User: The target is a DUF86 domain-containing protein from Cyanophyceae: MPSRDWRLRLQDILESISEIEQRTKAMTFEEFAKNQTNIKAVLYDFIIIGEATRNVPKEIQSRYPLIPWRLMAGMRNVATHEYFQVNLSRAC

The starting nanobody, numbered sequentially: QWQLVESGGGLVQAGGSLRLSCTASGFPVSDYVIAWYRQTAGNEREWVAFITSSGELKYAKSVKGRFTISRDNAKNTVYLQMNSLKPEDTAVYYCATSEFKMFGMRLTFYWGQGTPVTVSS

Co-folded model of the target and the binder:
């Protein structure tokens, strides 16, 4: 599938980054880590960023070599692993 | 403190060669993307070549086949070998990297001071 809508994927990335920034800008990591709702919201944003990044063409990524494309593409895997671990511990 | 210092620029005739060096301090060049950019008067900086932490090399179409980027981890230095130079390669050359901190999604860019290259016809 061609990523004909890669501009929309960039917008998805920017919106998810903005949501993370808003949730974290006024607190320390220790304060953030105490609130499960904040953690889950950021994990969800990681999934969006990771999936959207995989749909940005490599030609476009190469125009911005200082953007951490590989790290961003891996965020879905990190978020999925953490989400799976949380659901397993609650499987009663 | 992260710092990058470029060297090796100068005046060279068209068809000649130069090797630019980018020496880093405060971080190992092997762990980050190191990119070469160039800037002509009145224009924005444009990327020229970069090397990733895994060693993948990329070049802008205007320099592919003439420029070679390489890395010496023992000297913490990235090189840009510039061959078959043309007058349009005249620019100030910069090396750059970025540091990403996951908490807060903070991306910081680090630039060297620049090394001027002039290619005369």
């Amino acid at each position: 599938m061609p990523s004909r809508d890669w501009r929309l994927r960039l917008q998805d990335i920017l919106e998810s980054i903005s949501e993370i920034e808003q949730r974290t800008k006024a607190m320390t990591f220790e304060e953030f880590a105490k609130n499960q709702t904040n953690i889950k919201a950021v994990l969800y944003d990681f999934i969006i960023i990771g999936e959207a990044t995989r749909n940005v063409p490599k030609e476009i990524q190469s125009r911005y070599p200082l953007i951490p494309w590989r790290l961003m593409a891996g965020m879905r895997n990190v978020a999925t692993h953490e989400y799976f671990q949380v659901n397993l511990s609650r499987a009663c | 403190q992260w710092q990058l210092v470029e060297s090796g620029g100068g005046l060279v005739q068209a068809g000649g060669s130069l090797r630019l060096s980018c020496t880093a301090s405060g971080f190992p060049v092997s762990d980050y993307v190191i990119a070469w950019y160039r800037q002509t008067a009145g224009n924005e900086r444009e990327w020229v070549a970069f090397i990733t932490s895994s060693g993948e090399l990329k070049y802008a179409k205007s320099v592919k086949g003439r420029f070679t980027i390489s890395r010496d981890n023992a000297k913490n230095t990235v090189y840009l070998q510039m061959n078959s130079l043309k007058p349009e390669d005249t620019a100030v050359y910069y090396c750059a990297t970025s540091e990403f901190k996951m908490f807060g999604m903070r991306l910081t860019f680090y630039w060297g001071q620049g090394t001027p290259v002039t290619v005369s016809s």

Advisor: All structures and binding outcomes here are computed predictions, not measurements.

User: Does Phe50Trp/Phe100Glu/Phe103Tyr strengthen the nanobody's predicted binding?

Advisor: Binder Phe50 touches target Pro65; Phe100 touches target Pro68, Leu71 and Met75; Phe103 touches target Thr24, Thr28, Phe29 and Phe32. No, predicted binding gets much weaker, with no reliable pose. Charged Glu100 may suit its hydrophobic surroundings poorly.

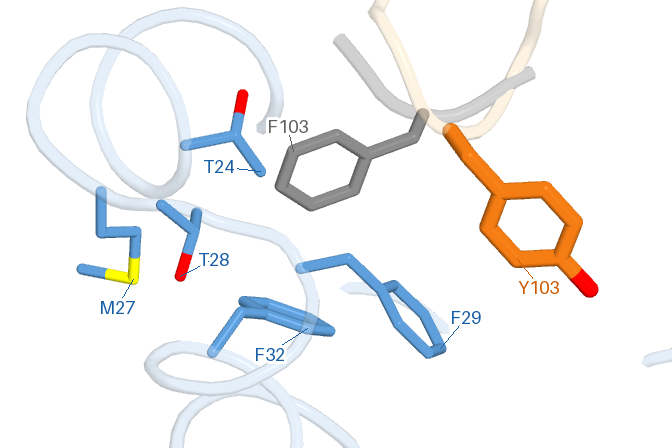
Phe103Tyr (old side chain gray, new orange) with target Phe29 and Phe32 (blue), overlaid on the reference pose. The close-ups each come from a single predicted structure, whose polar contacts are dashed; a bond that most other predictions lack is treated as absent in the text.

User: Does Ser98Phe/Phe103Leu/Gly104Val improve computed affinity?

Advisor: In CDR3, Ser98 hydrogen-bonds to target Leu66's backbone, Phe103 meets the target's aromatic pair, and Gly104 grazes target Glu21 and Thr24. No, predicted affinity drops sharply. The pose is uncertain, but phenylalanine lacks serine's hydrogen-bonding hydroxyl, which may contribute.

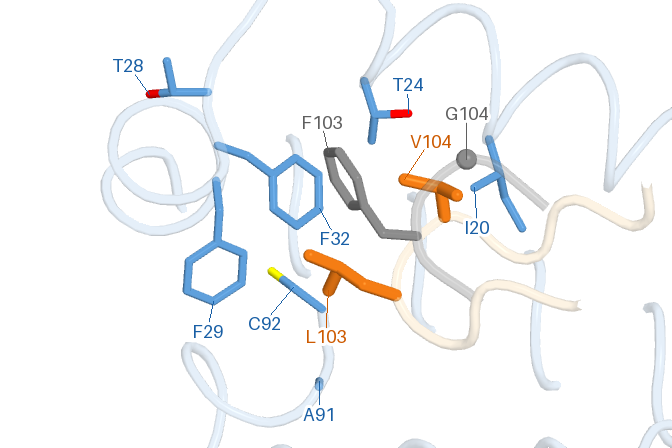
Phe103Leu/Gly104Val with target Thr24, Phe29 and Phe32.

User: What's the likely effect of Ala35Leu/Ser54Phe/Leu107Asn?

Advisor: Ala35 brushes target Pro65 and Leu66, Ser54 has no steady partner, and Leu107 covers target Pro68. Likely a large loss in binding. No clear pose emerges; polar asparagine may cover proline poorly.

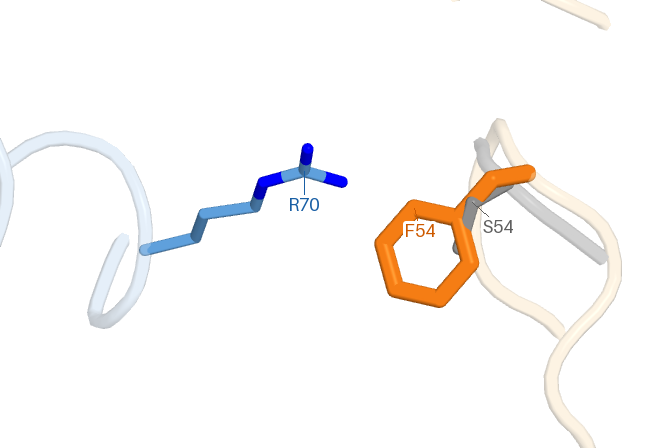
Ser54Phe with target Arg70, overlaid on the reference pose.

User: Is Val33Tyr/Ala35His/Gly104Ser predicted to bind more tightly or more loosely than the reference?

Advisor: In CDR1, Val33 rests on target Pro65 and Ala35 skims it; CDR3's Gly104 grazes target Thr24. Far more loosely, the predictions say. Placement is unresolved, though two new rings could crowd the interface.

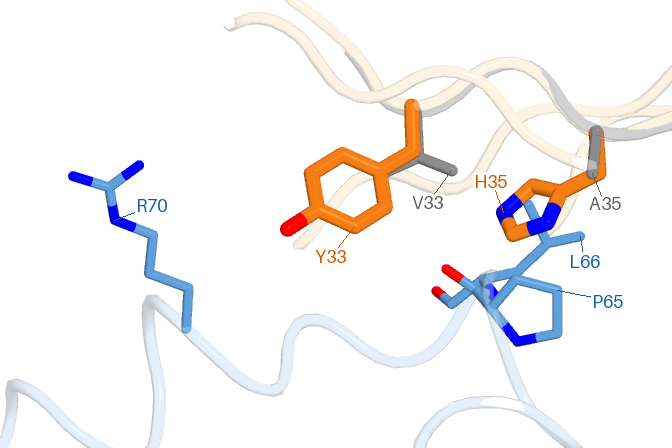
Val33Tyr/Ala35His with target Pro65 and Leu66, overlaid on the reference pose.

User: What is the expected outcome of Val33Phe/Ala96Met/Phe103Gln?

Advisor: Val33 touches target Pro65, Ala96 brushes target Leu66, and Phe103 meets target Phe29 and Phe32. Probably greatly diminished binding, without a dependable pose. Glutamine may forfeit aromatic packing.

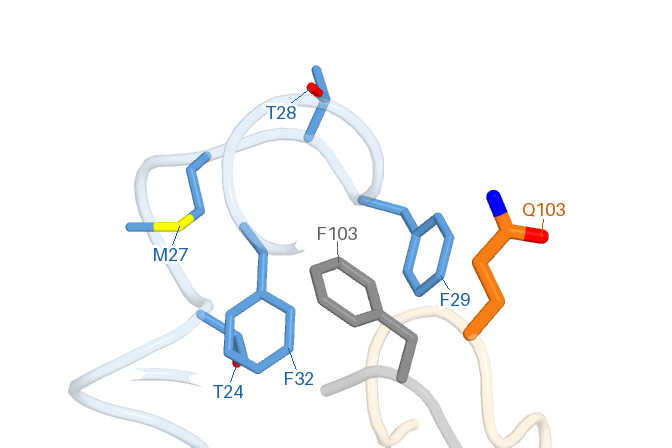
Phe103Gln with target Phe29 and Phe32, overlaid on the reference pose.

User: Verdict on Ala35Thr/Ser54Gly/Phe100Val?

Advisor: Ala35 skims target Pro65 and Leu66, Ser54 lacks steady contact, and Phe100 covers target Pro68, Leu71 and Met75. Predicted to be detrimental. The pose is uncertain; valine may be too short for that patch.

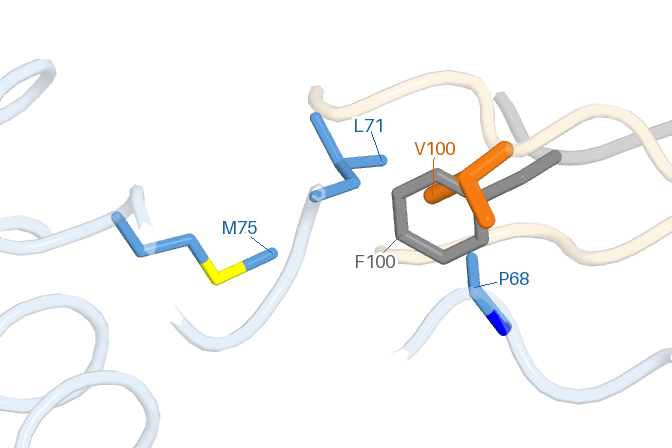
Phe100Val with target Pro68, Leu71 and Met75.

User: Does Ser54Trp/Ala96Phe/Ser98Val strengthen modelled binding?

Advisor: Ser54 has no regular partner, while Ala96 grazes target Leu66 and Ser98 hydrogen-bonds to it. No, predicted binding gets much weaker, with no settled pose. Crowding and the missing hydroxyl are plausible causes.

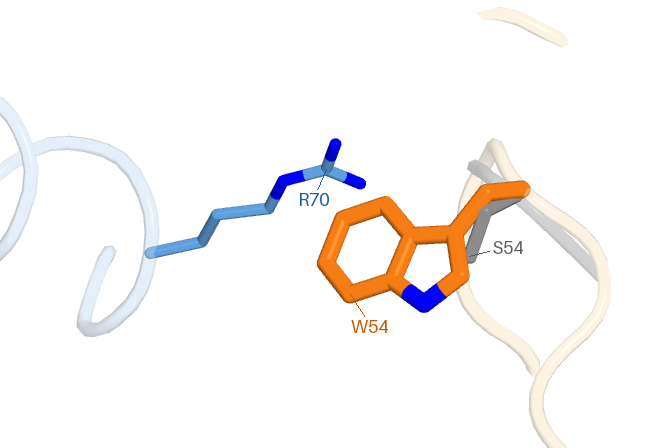
Ser54Trp with target Arg70, overlaid on the reference pose.

User: Is Val33Leu/Phe100Leu/Gly104Pro expected to improve affinity?

Advisor: The reference is still the starting design: Val33 touches target Pro65, Phe100 covers target Pro68, Leu71 and Met75, and Gly104 skims target Glu21 and Thr24. Yes, predicted affinity improves greatly, making this design the reference.

Leu33 keeps target Pro65, Leu100 keeps target Pro68 and Leu71, and Pro104 meets target Thr24 and Lys25. Binder Met102 leaves target Leu71 but gains a backbone hydrogen bond to target Tyr83. Proline may stiffen CDR3 usefully, though no mutation is isolated.

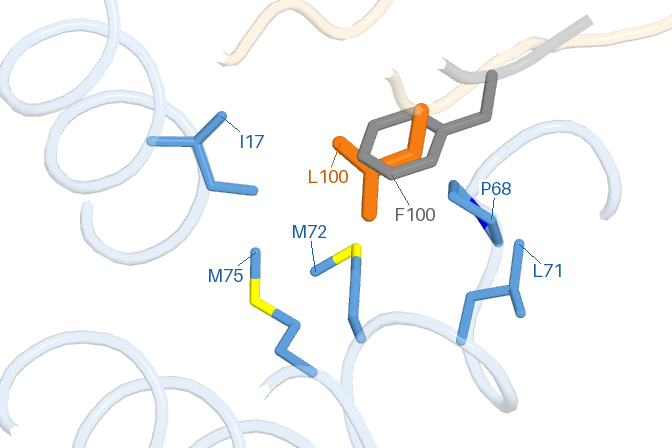
Phe100Leu with target Pro68, Leu71 and Met75.

User: What's the likely effect of Phe50Leu/Met102Asp/Met105Ile?

Advisor: Phe50 touches target Pro65. Both methionines contact target Phe46 and Met75, with backbone hydrogen bonds from Met102 to target Tyr83 and Met105 to target Thr24. Likely a large loss in binding. Leu50 keeps its partner, Asp102 disengages, and Ile105 retains only target Ile20 and Phe46. Aspartate probably suits this largely hydrophobic surface poorly.

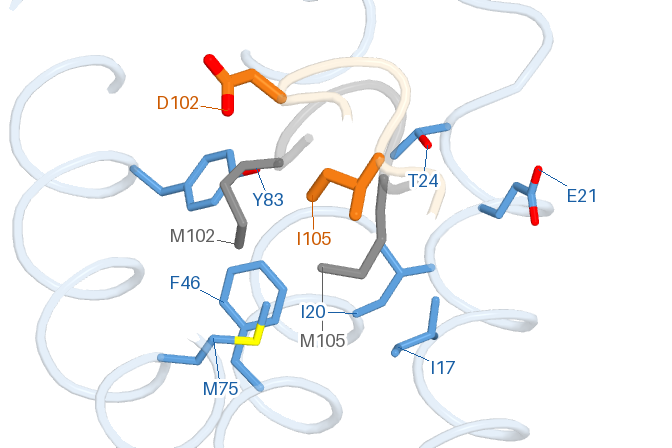
Met102Asp/Met105Ile with target Ile20, Phe46 and Met75.

User: Is Ser53Ile/Ala96Val/Leu107Val expected to bind more tightly or more loosely?

Advisor: CDR2's Ser53 brushes target Arg70, Ala96 now sits against target Leu66, and Leu107 covers target Pro68. Much more loosely, as modelled. No trustworthy pose emerges; valine might crowd position 96 or fall short at 107.

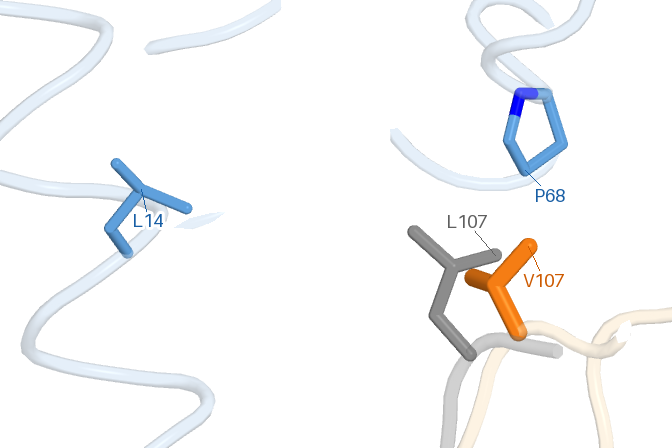
Leu107Val with target Leu14 and Pro68.

User: What is the expected outcome of Ala35Tyr/Ala96Val/Leu107Asn?

Advisor: Both alanines adjoin target Leu66, and Leu107 touches target Pro68. Probably greatly diminished binding. Placement is unclear, but added bulk and lost hydrophobic cover could both matter.

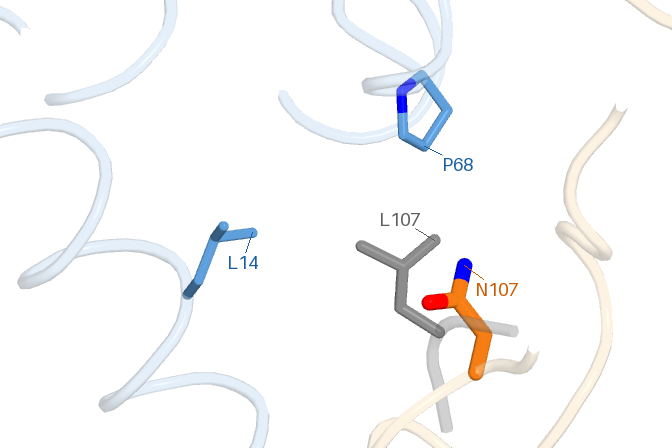
Leu107Asn with target Leu14 and Pro68, overlaid on the reference pose.

User: Verdict on Phe50Leu/Ser54Thr/Leu107Tyr?

Advisor: Phe50 and Leu107 rest on target Pro65 and Pro68 respectively; Ser54 lacks steady contact. Predicted to be strongly detrimental. Without a reliable pose, contacts cannot explain why.

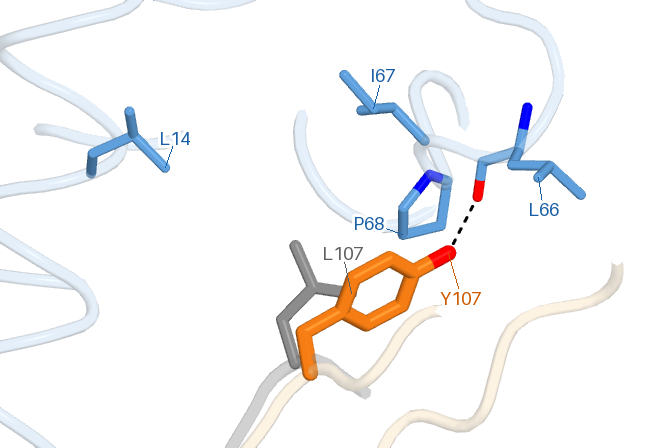
Leu107Tyr with target Leu14, Ile67 and Pro68.

User: Does Ile34Val/Lys101Arg/Met105Pro strengthen computed binding?

Advisor: Ile34 and Lys101 have no steady partners. Met105 touches target Ile17, Ile20, Phe46 and Met75 and hydrogen-bonds to target Thr24. Yes, predicted binding strengthens greatly, and this design becomes the reference.

Pro105 meets target Ile20, Glu21 and Phe46, while Val34 and Arg101 stay unengaged. Binder Leu100 gains target Met72, and binder Met102 loses target Phe46. Contacts alone hardly explain the gain; consecutive proline residues may preshape the loop, though the other mutations could contribute.

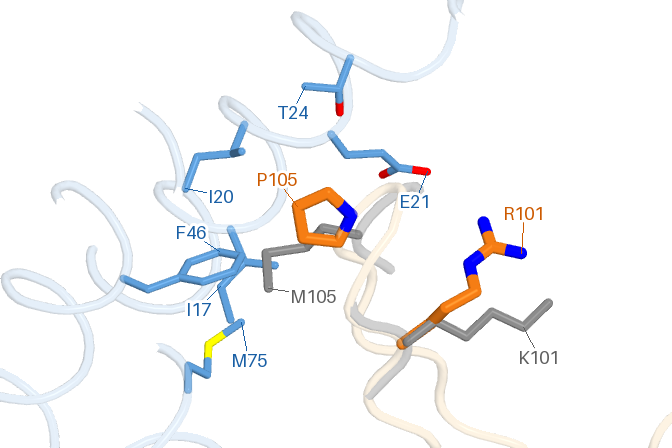
Lys101Arg/Met105Pro with target Ile20, Glu21 and Phe46.

User: Does Leu100Phe/Pro105Tyr/Phe109Val improve modelled affinity?

Advisor: Leu100 touches target Pro68, Leu71, Met72 and Met75; Pro105 touches target Ile20, Glu21 and Phe46; Phe109 touches target Leu66 and Ile67. No, predicted affinity drops steeply. Tyr105 reaches target Val42, but Phe100 loses target Pro68 and Met72, and Val109 loses target Ile67. The larger rings may displace CDR3.

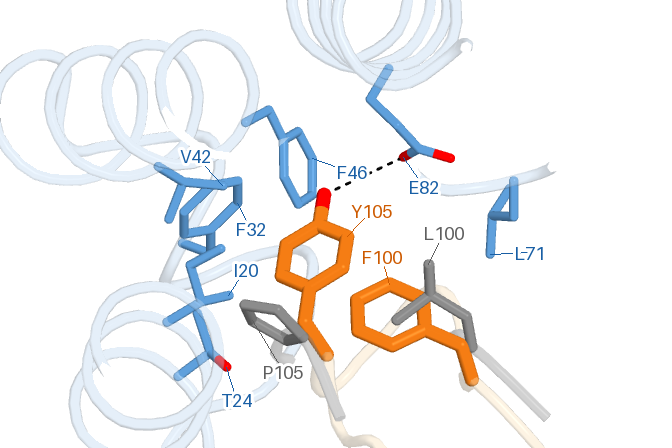
Leu100Phe/Pro105Tyr with target Val42, Phe46 and Leu71.

User: What's the likely effect of Met102Gly/Pro104Gly/Pro105Met?

Advisor: Met102 spans target Met75, Val78, Ala79 and Glu82 and hydrogen-bonds to target Tyr83; both prolines adjoin target Glu21. Likely a large loss in binding. Gly102 disengages and Gly104 makes only glancing contact, although Met105 reaches target Met75. The loop probably loses both packing and rigidity.

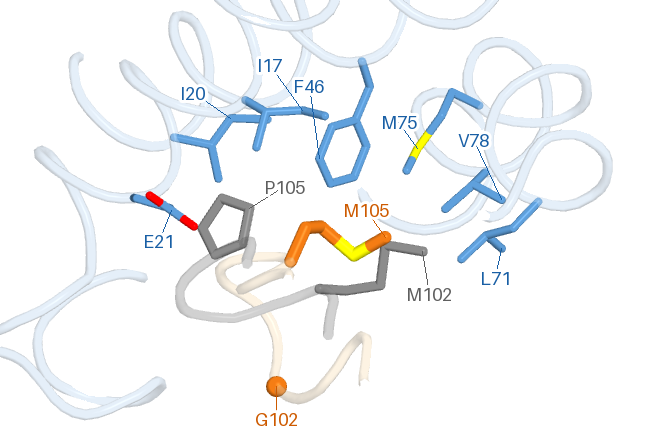
Met102Gly/Pro105Met with target Phe46, Met75 and Val78.

User: Is Lys58Asn/Leu100Phe/Pro105Phe predicted to bind more tightly or more loosely?

Advisor: CDR2's Lys58 lacks steady contact, Leu100 covers the target patch around Leu71, and Pro105 meets target Ile20, Glu21 and Phe46. Far more loosely, by prediction. Phe105 gains target Met75, while binder Phe100 and Met102 lose it, suggesting that bulky rings disturb neighbouring packing.

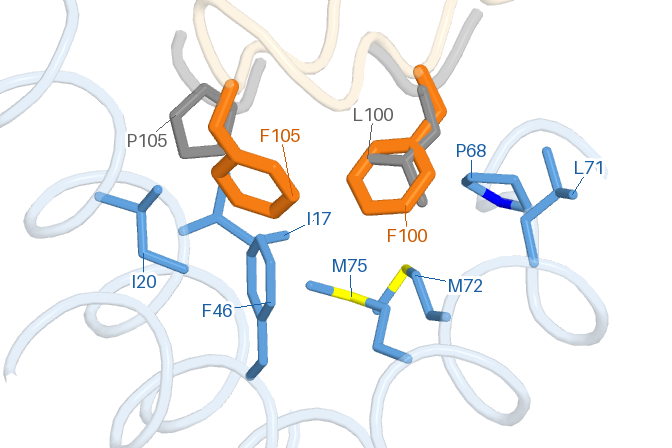
Leu100Phe/Pro105Phe with target Phe46, Leu71 and Met75.

User: What is the expected outcome of Leu33Ile/Val34Ile/Pro105Phe?

Advisor: Leu33 touches target Pro65, Val34 has no regular partner, and Pro105 meets target Ile20, Glu21 and Phe46. Probably greatly diminished binding. Ile33 adds target Leu66 and Phe105 adds target Ile17, Met75 and a backbone hydrogen bond to Thr24, while binder Leu100 loses target Met72. Contacts explain little here; proline's constraint may matter more.

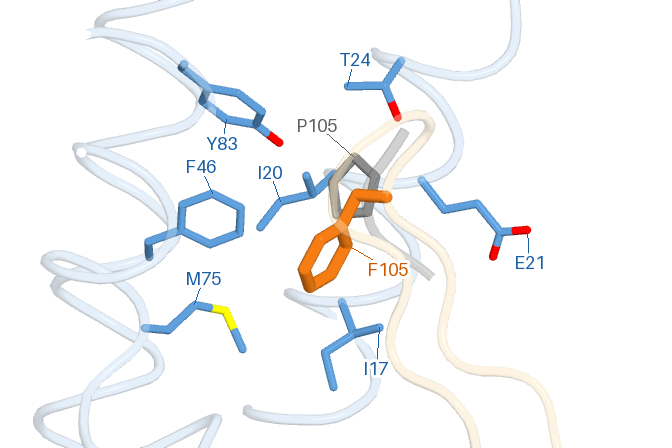
Pro105Phe with target Ile17, Thr24 and Met75.

User: Verdict on Ala96Gly/Arg106Asn/Leu107Pro?

Advisor: Ala96 touches target Leu66, Arg106 forms a salt bridge with target Glu21, and Leu107 covers target Pro68. Predicted to be strongly detrimental, with an uncertain pose. Losing the charge pair or distorting the loop could be responsible.

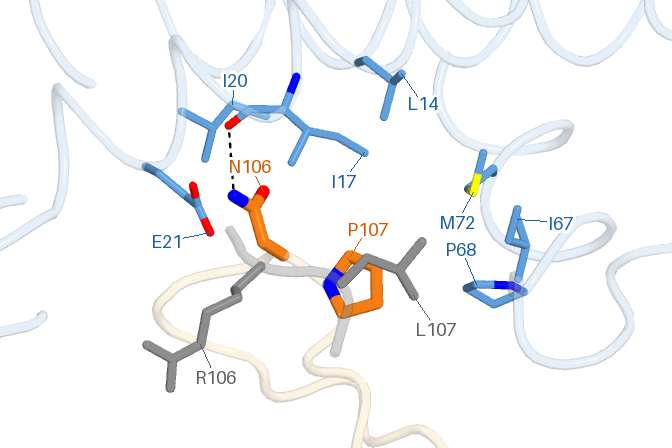
Arg106Asn/Leu107Pro with target Glu21 and Pro68.

User: Which design is best overall, and what does this target want?

Advisor: The design carrying Val33Leu/Ile34Val/Phe100Leu/Lys101Arg/Gly104Pro/Met105Pro, predicted to bind far better than the start: QWQLVESGGGLVQAGGSLRLSCTASGFPVSDYLVAWYRQTAGNEREWVAFITSSGELKYAKSVKGRFTISRDNAKNTVYLQMNSLKPEDTAVYYCATSELRMFPPRLTFYWGQGTPVTVSS

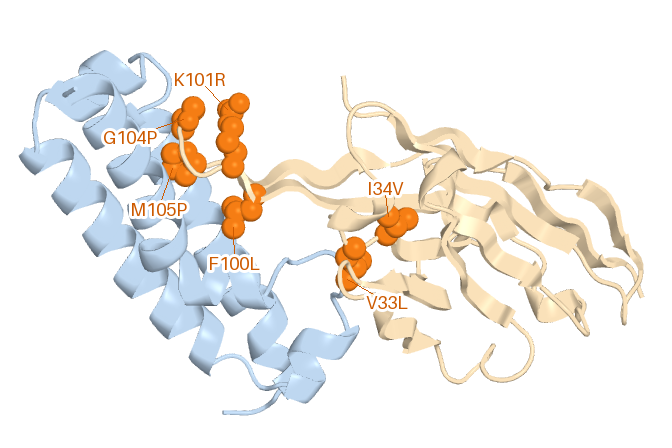
The final complex, target pale blue and binder pale orange, with mutated side chains as orange spheres.

The predictions favor a mostly hydrophobic, apparently rigid CDR3: leucine at 100 against target Leu71 and Met72, methionine at 102 along target Met75 and Val78, phenylalanine at 103 beside target Phe29 and Phe32, and proline at 104 and 105. Binder Leu33, Tyr37, Trp47, Phe50, Leu107, Phe109 and Trp111 cover the target stretch from Pro65 to Pro68. Polar anchors include binder Ser98 to target Leu66's backbone and binder Arg106 to target Glu21.

They disfavor enlarging the binder's alanines at 35 and 96, acidic residues at 100 or 102, aromatic rings at 105, and replacing Phe103 or Leu107. Every design changes three residues together, so these individual preferences remain inferences.